# A minibinder against the Bacillales secreted repeat protein with Y-X4-D motif

Target sequence: MTLYYFTKDEEGKSNCSDKCLENWPAFTAQDFEVPEGFNKDNFGTITREDTGEEQVTYKGYPLYYFVKDKAKGDVNGQGVKDVWYIVNTETTFE

Starting binder: STLVIPRSRRQIRNIARALANPYINSHYFTSRGNRVRVYKEGGYIRVAARDKKGRRVPARLSKRALRRLIRAARNHPRIRRALLRLRREQQ

Folding the sequences together gives this model.
Amino acid sequence: MTLYYFTKDEEGKSNCSDKCLENWPAFTAQDFEVPEGFNKDNFGTITREDTGEEQVTYKGYPLYYFVKDKAKGDVNGQGVKDVWYIVNTETTFE
Amino acid sequence: STLVIPRSRRQIRNIARALANPYINSHYFTSRGNRVRVYKEGGYIRVAARDKKGRRVPARLSKRALRRLIRAARNHPRIRRALLRLRREQQ
């Protein structure tokens, strides 16, 4: 399933909680494997302060699913409210 | 002054899990309001911290935290060696 980042997040910190998480569930580390083409050194985890769960990060930014994506390859979250974007190998943060 | 990273068994467990996972390079958490990153780099384990304004804060793992992490890494020789190096560097 497609993974997204939230531009309002910070390195090592999620600013998506409560109702935000209802639409953008956190991607947790249970079965995580590095996707083809990605560098494993770019992935990490955070402990969420609100839930205590471990969420996967890319270059320090937390990763999410989108609830309106129903099938592998769906990208319905791309560009939503100009703050949600797909993670790919070229994604960078400032 | 140096942030001495404690504390809870949960935090130590989460760090240990991240270090043992070959697909995970870093683990982030909050300690006393600071954002802390523990990460792998070229056979070493590093600790970095920043305050709420993003400024660097000197940080280290407590002796107790290191002892528990080394014990938790007993089945992960490369991680255990890296933690022993970190212990020597912090002395």

All structures and binding changes below were predicted by computer, not measured at the bench.

## The binder's central loop and neighbouring strands

The first design put glutamate in place of Ile24 and glutamine in place of Ser26. In the binder's central loop, Ile24 had rested against target Phe32, Gly44 and Thr45, while Ser26, in strand 2, had paired backbones with target Thr45. With these mutations, predicted affinity fell sharply. No reliable binding mode emerged, perhaps because a charge was poorly tolerated beside the target's aromatic ring, though either mutation could have been responsible.

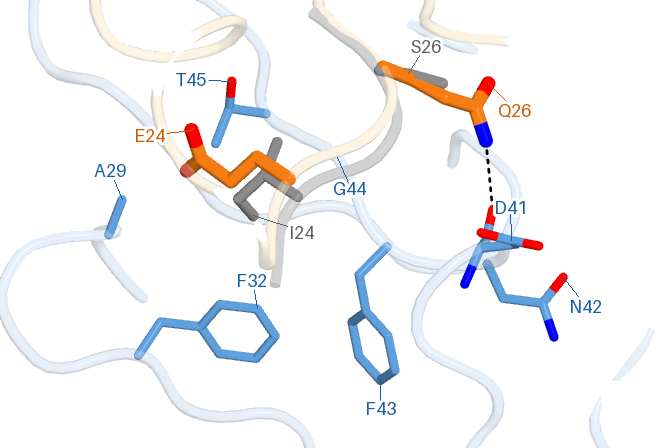
Glutamate in place of Ile24 and glutamine in place of Ser26 near target Phe32 and Thr45, with old side chains gray, new ones orange and target residues blue. Each close-up shows one of several predicted models, with close polar atoms joined by dashes; some don't hold up in repeat predictions, and the text doesn't count them.

Next came valine in place of Ala18, in helix 1, and asparagine in place of Arg35, in strand 3. Ala18 had grazed target Thr45; Arg35 had formed a salt bridge with target Glu10, hydrogen-bonded to the Glu11 backbone and touched Lys13. The computed verdict was a severely impaired binder. It could not be placed with confidence; lost charge pairing and crowding under the helix were both possible causes.

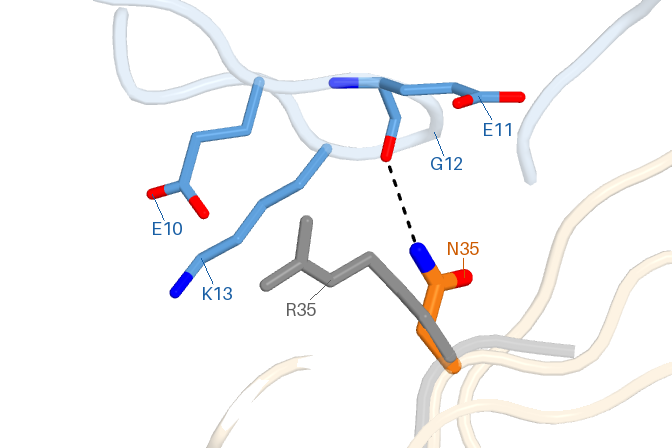
Asparagine in place of Arg35 near target Glu10, Glu11 and Lys13.

Asparagine in place of Tyr28 changed a strand 2 residue that had hydrogen-bonded to target Glu11, lain against Glu11, Gly12, Ile46 and Gly60, and paired backbones with Thr45 and Thr47. This was predicted to leave the binder holding less tightly. Asn28 retained only target Gly12 and the Thr45 pairing, and binder His27 and Arg35 also lost contacts, suggesting that the large ring helped seat its neighbours.

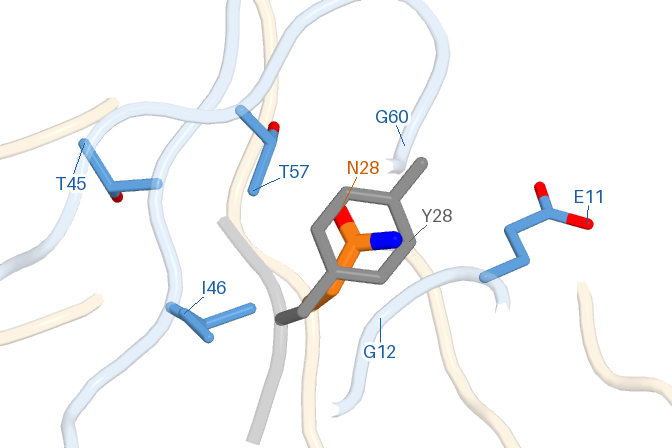
Asparagine in place of Tyr28 near target Glu11, Gly12 and Ile46.

The starting binder, still the current lead, then received glutamine in place of both Ile24, beside target Phe32, and Thr30, which had hydrogen-bonded from strand 2 to target Glu49. In silico, the pair lowered affinity greatly. No dependable complex formed, and a polar residue at binder position 24 was again a suspect.

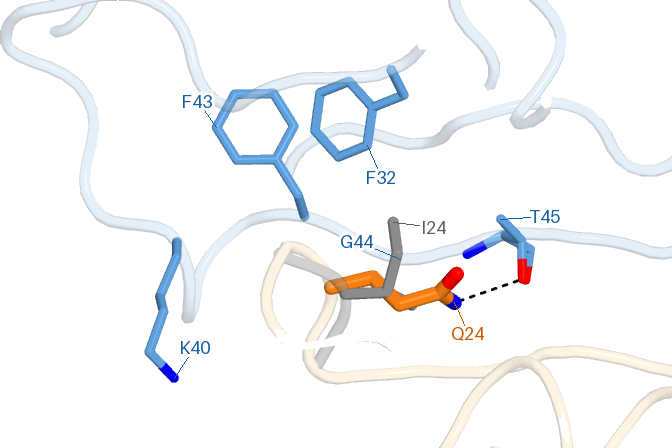
Glutamine in place of Ile24 near target Phe32, Gly44 and Thr45.

A related design used leucine in place of Ile24, again with glutamine in place of Thr30. The modelled interface was more stable, and this became the current lead. Leu24 kept isoleucine's partners and added target Phe43, while Gln30 lay against target Glu49 without the hydrogen bond. Binder Arg10 reached target Gly52, and binder Asn25 lost its hydrogen bond to the target Asp41 backbone. Only position 24 distinguished this design from the previous one, implying that the target's phenylalanines preferred a hydrophobic partner.

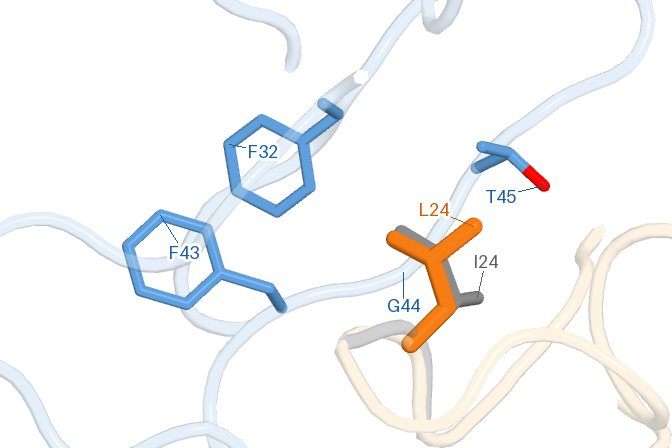
Leucine in place of Ile24 near target Phe32 and Phe43.

## Helix 1 and the adjoining loop

Phenylalanine in place of Ala20, in helix 1, and lysine in place of Arg74, in a loop, altered residues with no consistent target contact. Predicted affinity held steady, and neither mutation was kept. The new side chains also found no lasting partner, which probably explained the result.

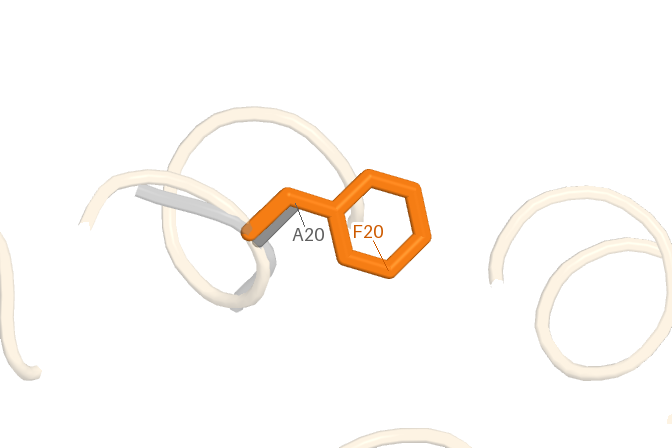
Phenylalanine in place of Ala20, with no target residue close enough to draw.

Another design had glutamate in place of Arg13, a helix residue brushing target Gly52 and Glu53, and leucine in place of Pro22, a loop residue just reaching target Lys40. The predicted verdict was an impaired binder, so the current lead stood. Glu13 made no steady contact and Leu22 remained marginal, although binder Arg17 settled against target Glu54. Repulsion from this acidic stretch, or the loss of proline's rigidity, may have been the cost.

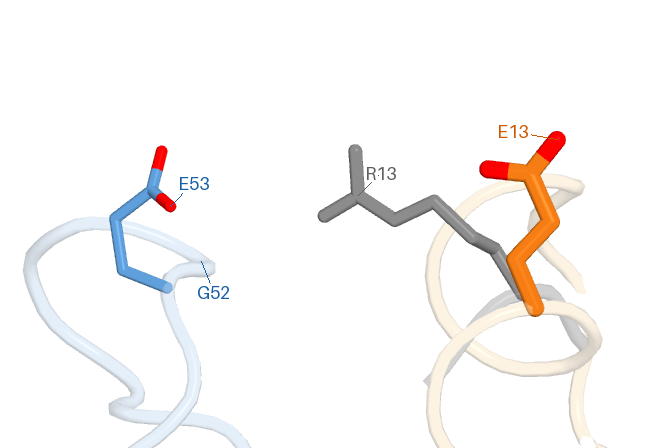
Glutamate in place of Arg13 near target Gly52 and Glu53.

Arginine in place of Tyr23 was paired with glutamine in place of Leu24. Tyr23 had covered target Phe32, Glu33 and Val34, next to the leucine's patch around target Phe32 and Phe43. The pair was expected to leave binding far weaker and was dropped. No credible bound arrangement appeared, as with the earlier polar replacements at binder position 24, though this design alone could not separate the mutations.

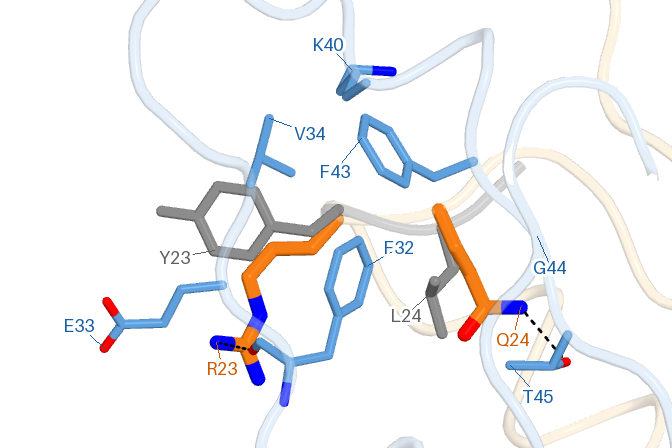
Arginine in place of Tyr23 and glutamine in place of Leu24 near target Phe32, Val34 and Phe43.

Valine in place of Gln11 changed a helix 1 residue with no regular partner on the target. In silico, affinity rose, and the mutation joined the current lead. Val11 lightly touched target Thr47, and binder His27 gained a hydrogen bond to that residue's backbone. The compact side chain may have helped strand 2 settle against the target.

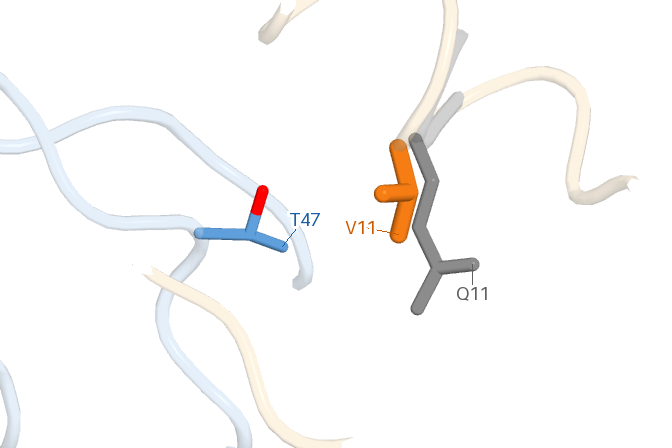
Valine in place of Gln11 near target Thr47.

Valine in place of Ala18 returned, now with tyrosine in place of Phe29 in strand 2. The old residues had only skimmed target Thr45 and Thr47, respectively. The modelled interface was less stable, and the design was set aside. Val18 pressed against target Thr45, Tyr29 stayed peripheral, and binder His27 lost its newly gained hydrogen bond. Extra bulk at position 18 could explain both designs containing it, but it was never tested alone.

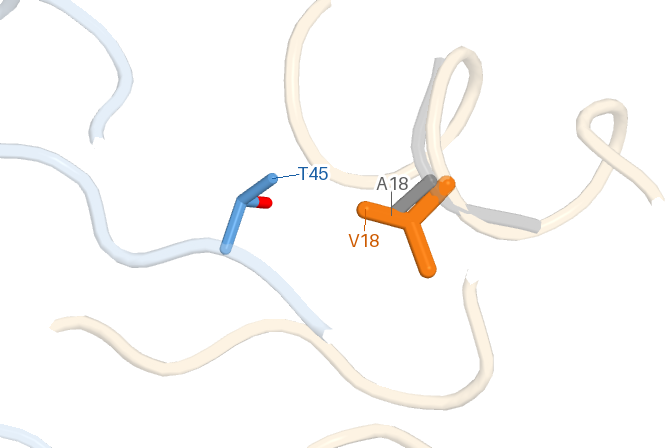
Valine in place of Ala18 near target Thr45.

## The binder's strands and their flanks

Valine in place of Ala59 modified a strand 6 position that had no persistent contact with the target. Computed affinity stayed about level, and the current lead was retained. Val59 likewise engaged nothing, so the added bulk was probably irrelevant to the interface.

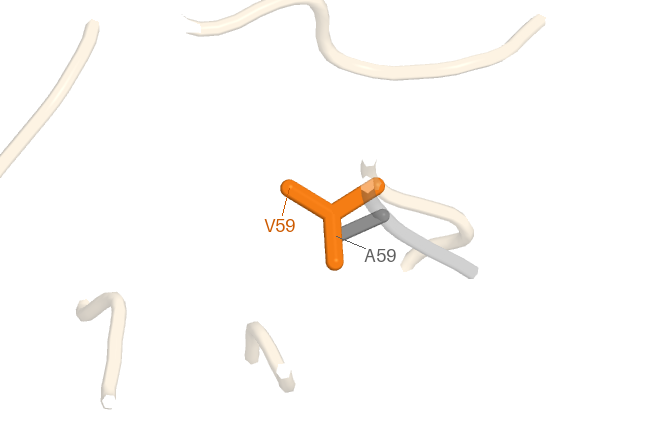
Valine in place of Ala59, with no target residue near enough to show.

Lysine in place of Arg35 shortened the side chain that had spanned target Glu10 through Lys13. The predicted verdict was an equivalent binder, and arginine stayed. Lys35 gave up the packing but preserved the salt bridge to target Glu10 and the hydrogen bond to the Glu11 backbone, suggesting that these polar interactions mattered most here.

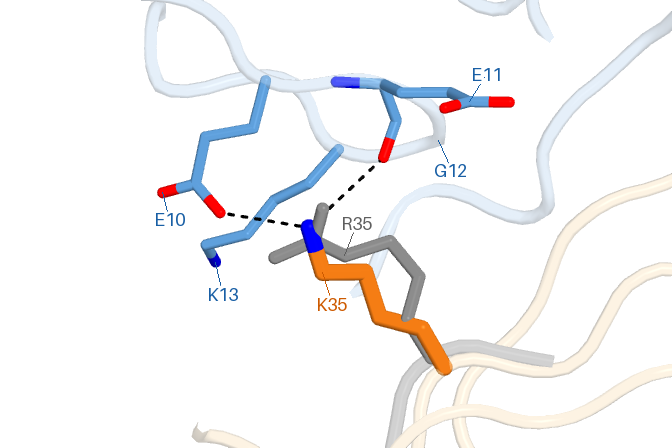
Lysine in place of Arg35 near target Glu10 and Glu11.

Asparagine in place of Ser26 and arginine in place of Tyr28 both lay in the strand paired with target Thr45 and Thr47. Together they were predicted to leave binding much looser, and neither was adopted. Asn26 maintained its backbone pairing. Arg28 formed a salt bridge with target Glu11 but lost Gly12, Ile46 and the Thr47 pairing. Binder Arg10 shifted from target Thr51 and Gly52 to Thr47, and binder His27 lost its bond to the Thr47 backbone. A new charge pair apparently could not stand in for the ring, although Asn26 may have contributed.

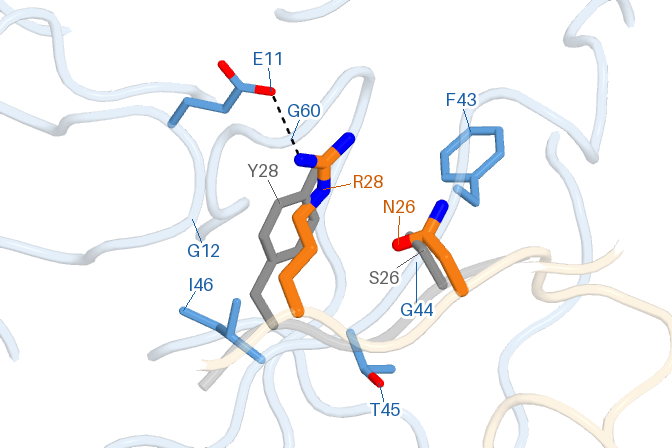
Asparagine in place of Ser26 and arginine in place of Tyr28 near target Glu11, Thr45 and Ile46.

Arginine in place of Tyr23, the loop residue over target Phe32, Glu33 and Val34, was then combined with tyrosine in place of Asn34, a strand 3 residue without steady contacts. In silico, the pair raised affinity, and both entered the current lead. Arg23 still lay against target Phe32 and Val34, while binder Tyr34 found no partner. Binder Arg7 and Arg50 gained salt bridges to target Glu49 and Glu11, respectively, and binder Arg35 lost touch with target Gly12. Those bridges might explain the gain, though neither mutation could be credited alone. The tolerance of Arg23 also pointed to Gln24 as the problem in their earlier pairing.

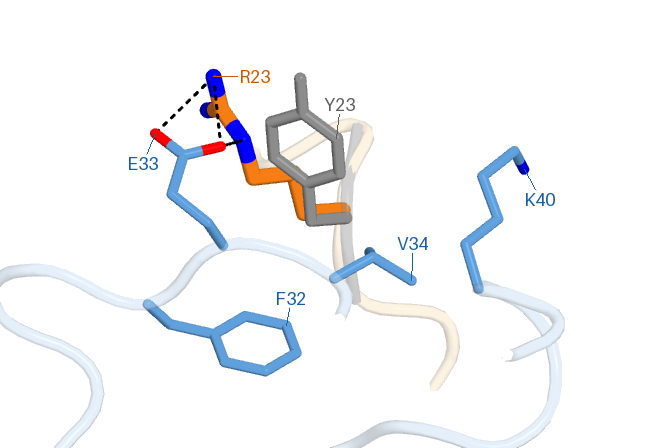
Arginine in place of Tyr23 near target Phe32, Glu33 and Val34.

Glutamine in place of Asn25 came with arginine in place of Ser26. The old residues had paired backbones with target Phe43 and Thr45, respectively, and the asparagine had touched target Asp41. The modelled interface was about as stable as before, leaving the current lead unchanged. These contacts survived, and Arg26 added a hydrogen bond to the target Asp41 backbone. Both positions probably worked mainly through their main chains.

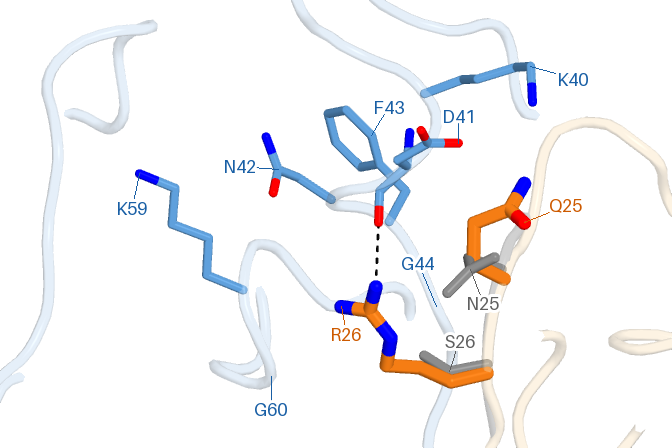
Glutamine in place of Asn25 and arginine in place of Ser26 near target Asp41 and Phe43.

Glutamine in place of His27 changed a strand 2 residue that had stretched across target Thr45, Ile46 and Thr47, hydrogen-bonding to the threonines' side chains and backbones. With this mutation, predicted affinity dropped steeply, and histidine was kept. No trustworthy complex remained. Glutamine can also form hydrogen bonds, so the ring's shape and fixed geometry were likely important.

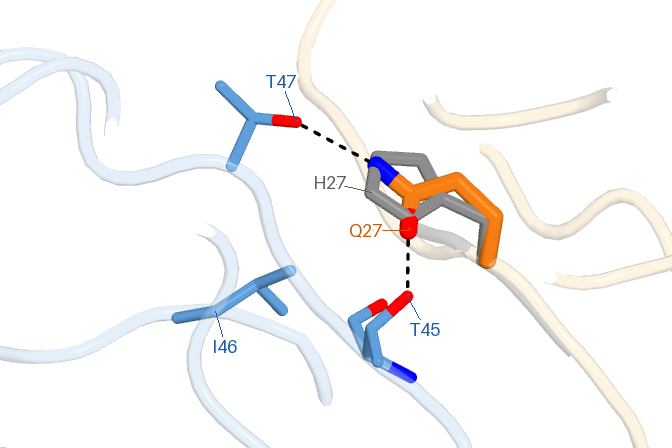
Glutamine in place of His27 near target Thr45, Ile46 and Thr47.

## The whole interface

The best design carried valine in place of Gln11, arginine in place of Tyr23, leucine in place of Ile24, glutamine in place of Thr30 and tyrosine in place of Asn34. Its interface was confidently modelled, and its predicted binding was far better than the starting binder's.

Final binder: STLVIPRSRRVIRNIARALANPRLNSHYFQSRGYRVRVYKEGGYIRVAARDKKGRRVPARLSKRALRRLIRAARNHPRIRRALLRLRREQQ

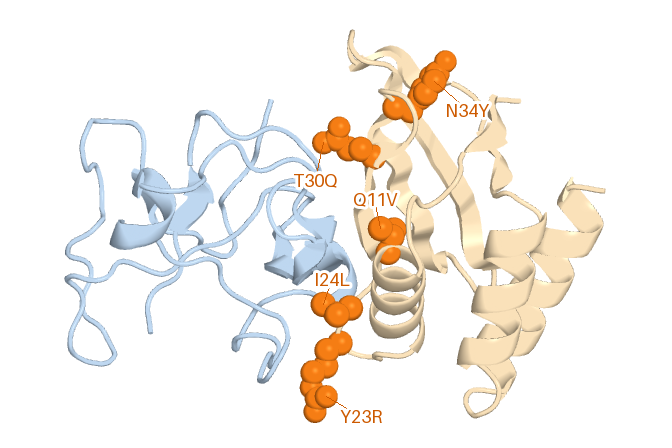
The final complex, with the target pale blue, the binder pale orange and the mutated side chains as orange spheres.

The predictions favored a binder whose residues 25 to 28 paired backbones with the target strand from Phe43 to Thr47. Three side chains appeared to anchor it: leucine at 24 against target Phe32 and Phe43, histidine at 27 across target Thr45 and Thr47, and tyrosine at 28 against target Glu11, Gly12 and Ile46. Valine was favored at binder position 11, while 25 and 26 tolerated larger polar residues.

Around this core, the predictions favored positive charges facing the target's glutamates: arginine or lysine at binder position 35, accompanied in the best design by Arg7, Arg17 and Arg50. They argued against polar or charged residues at 24 and against removing the rings at 27 and 28. Less certainly, since these mutations came only in pairs, they also disfavored extra bulk at 18, an acid at 13 and loss of the charge at 35.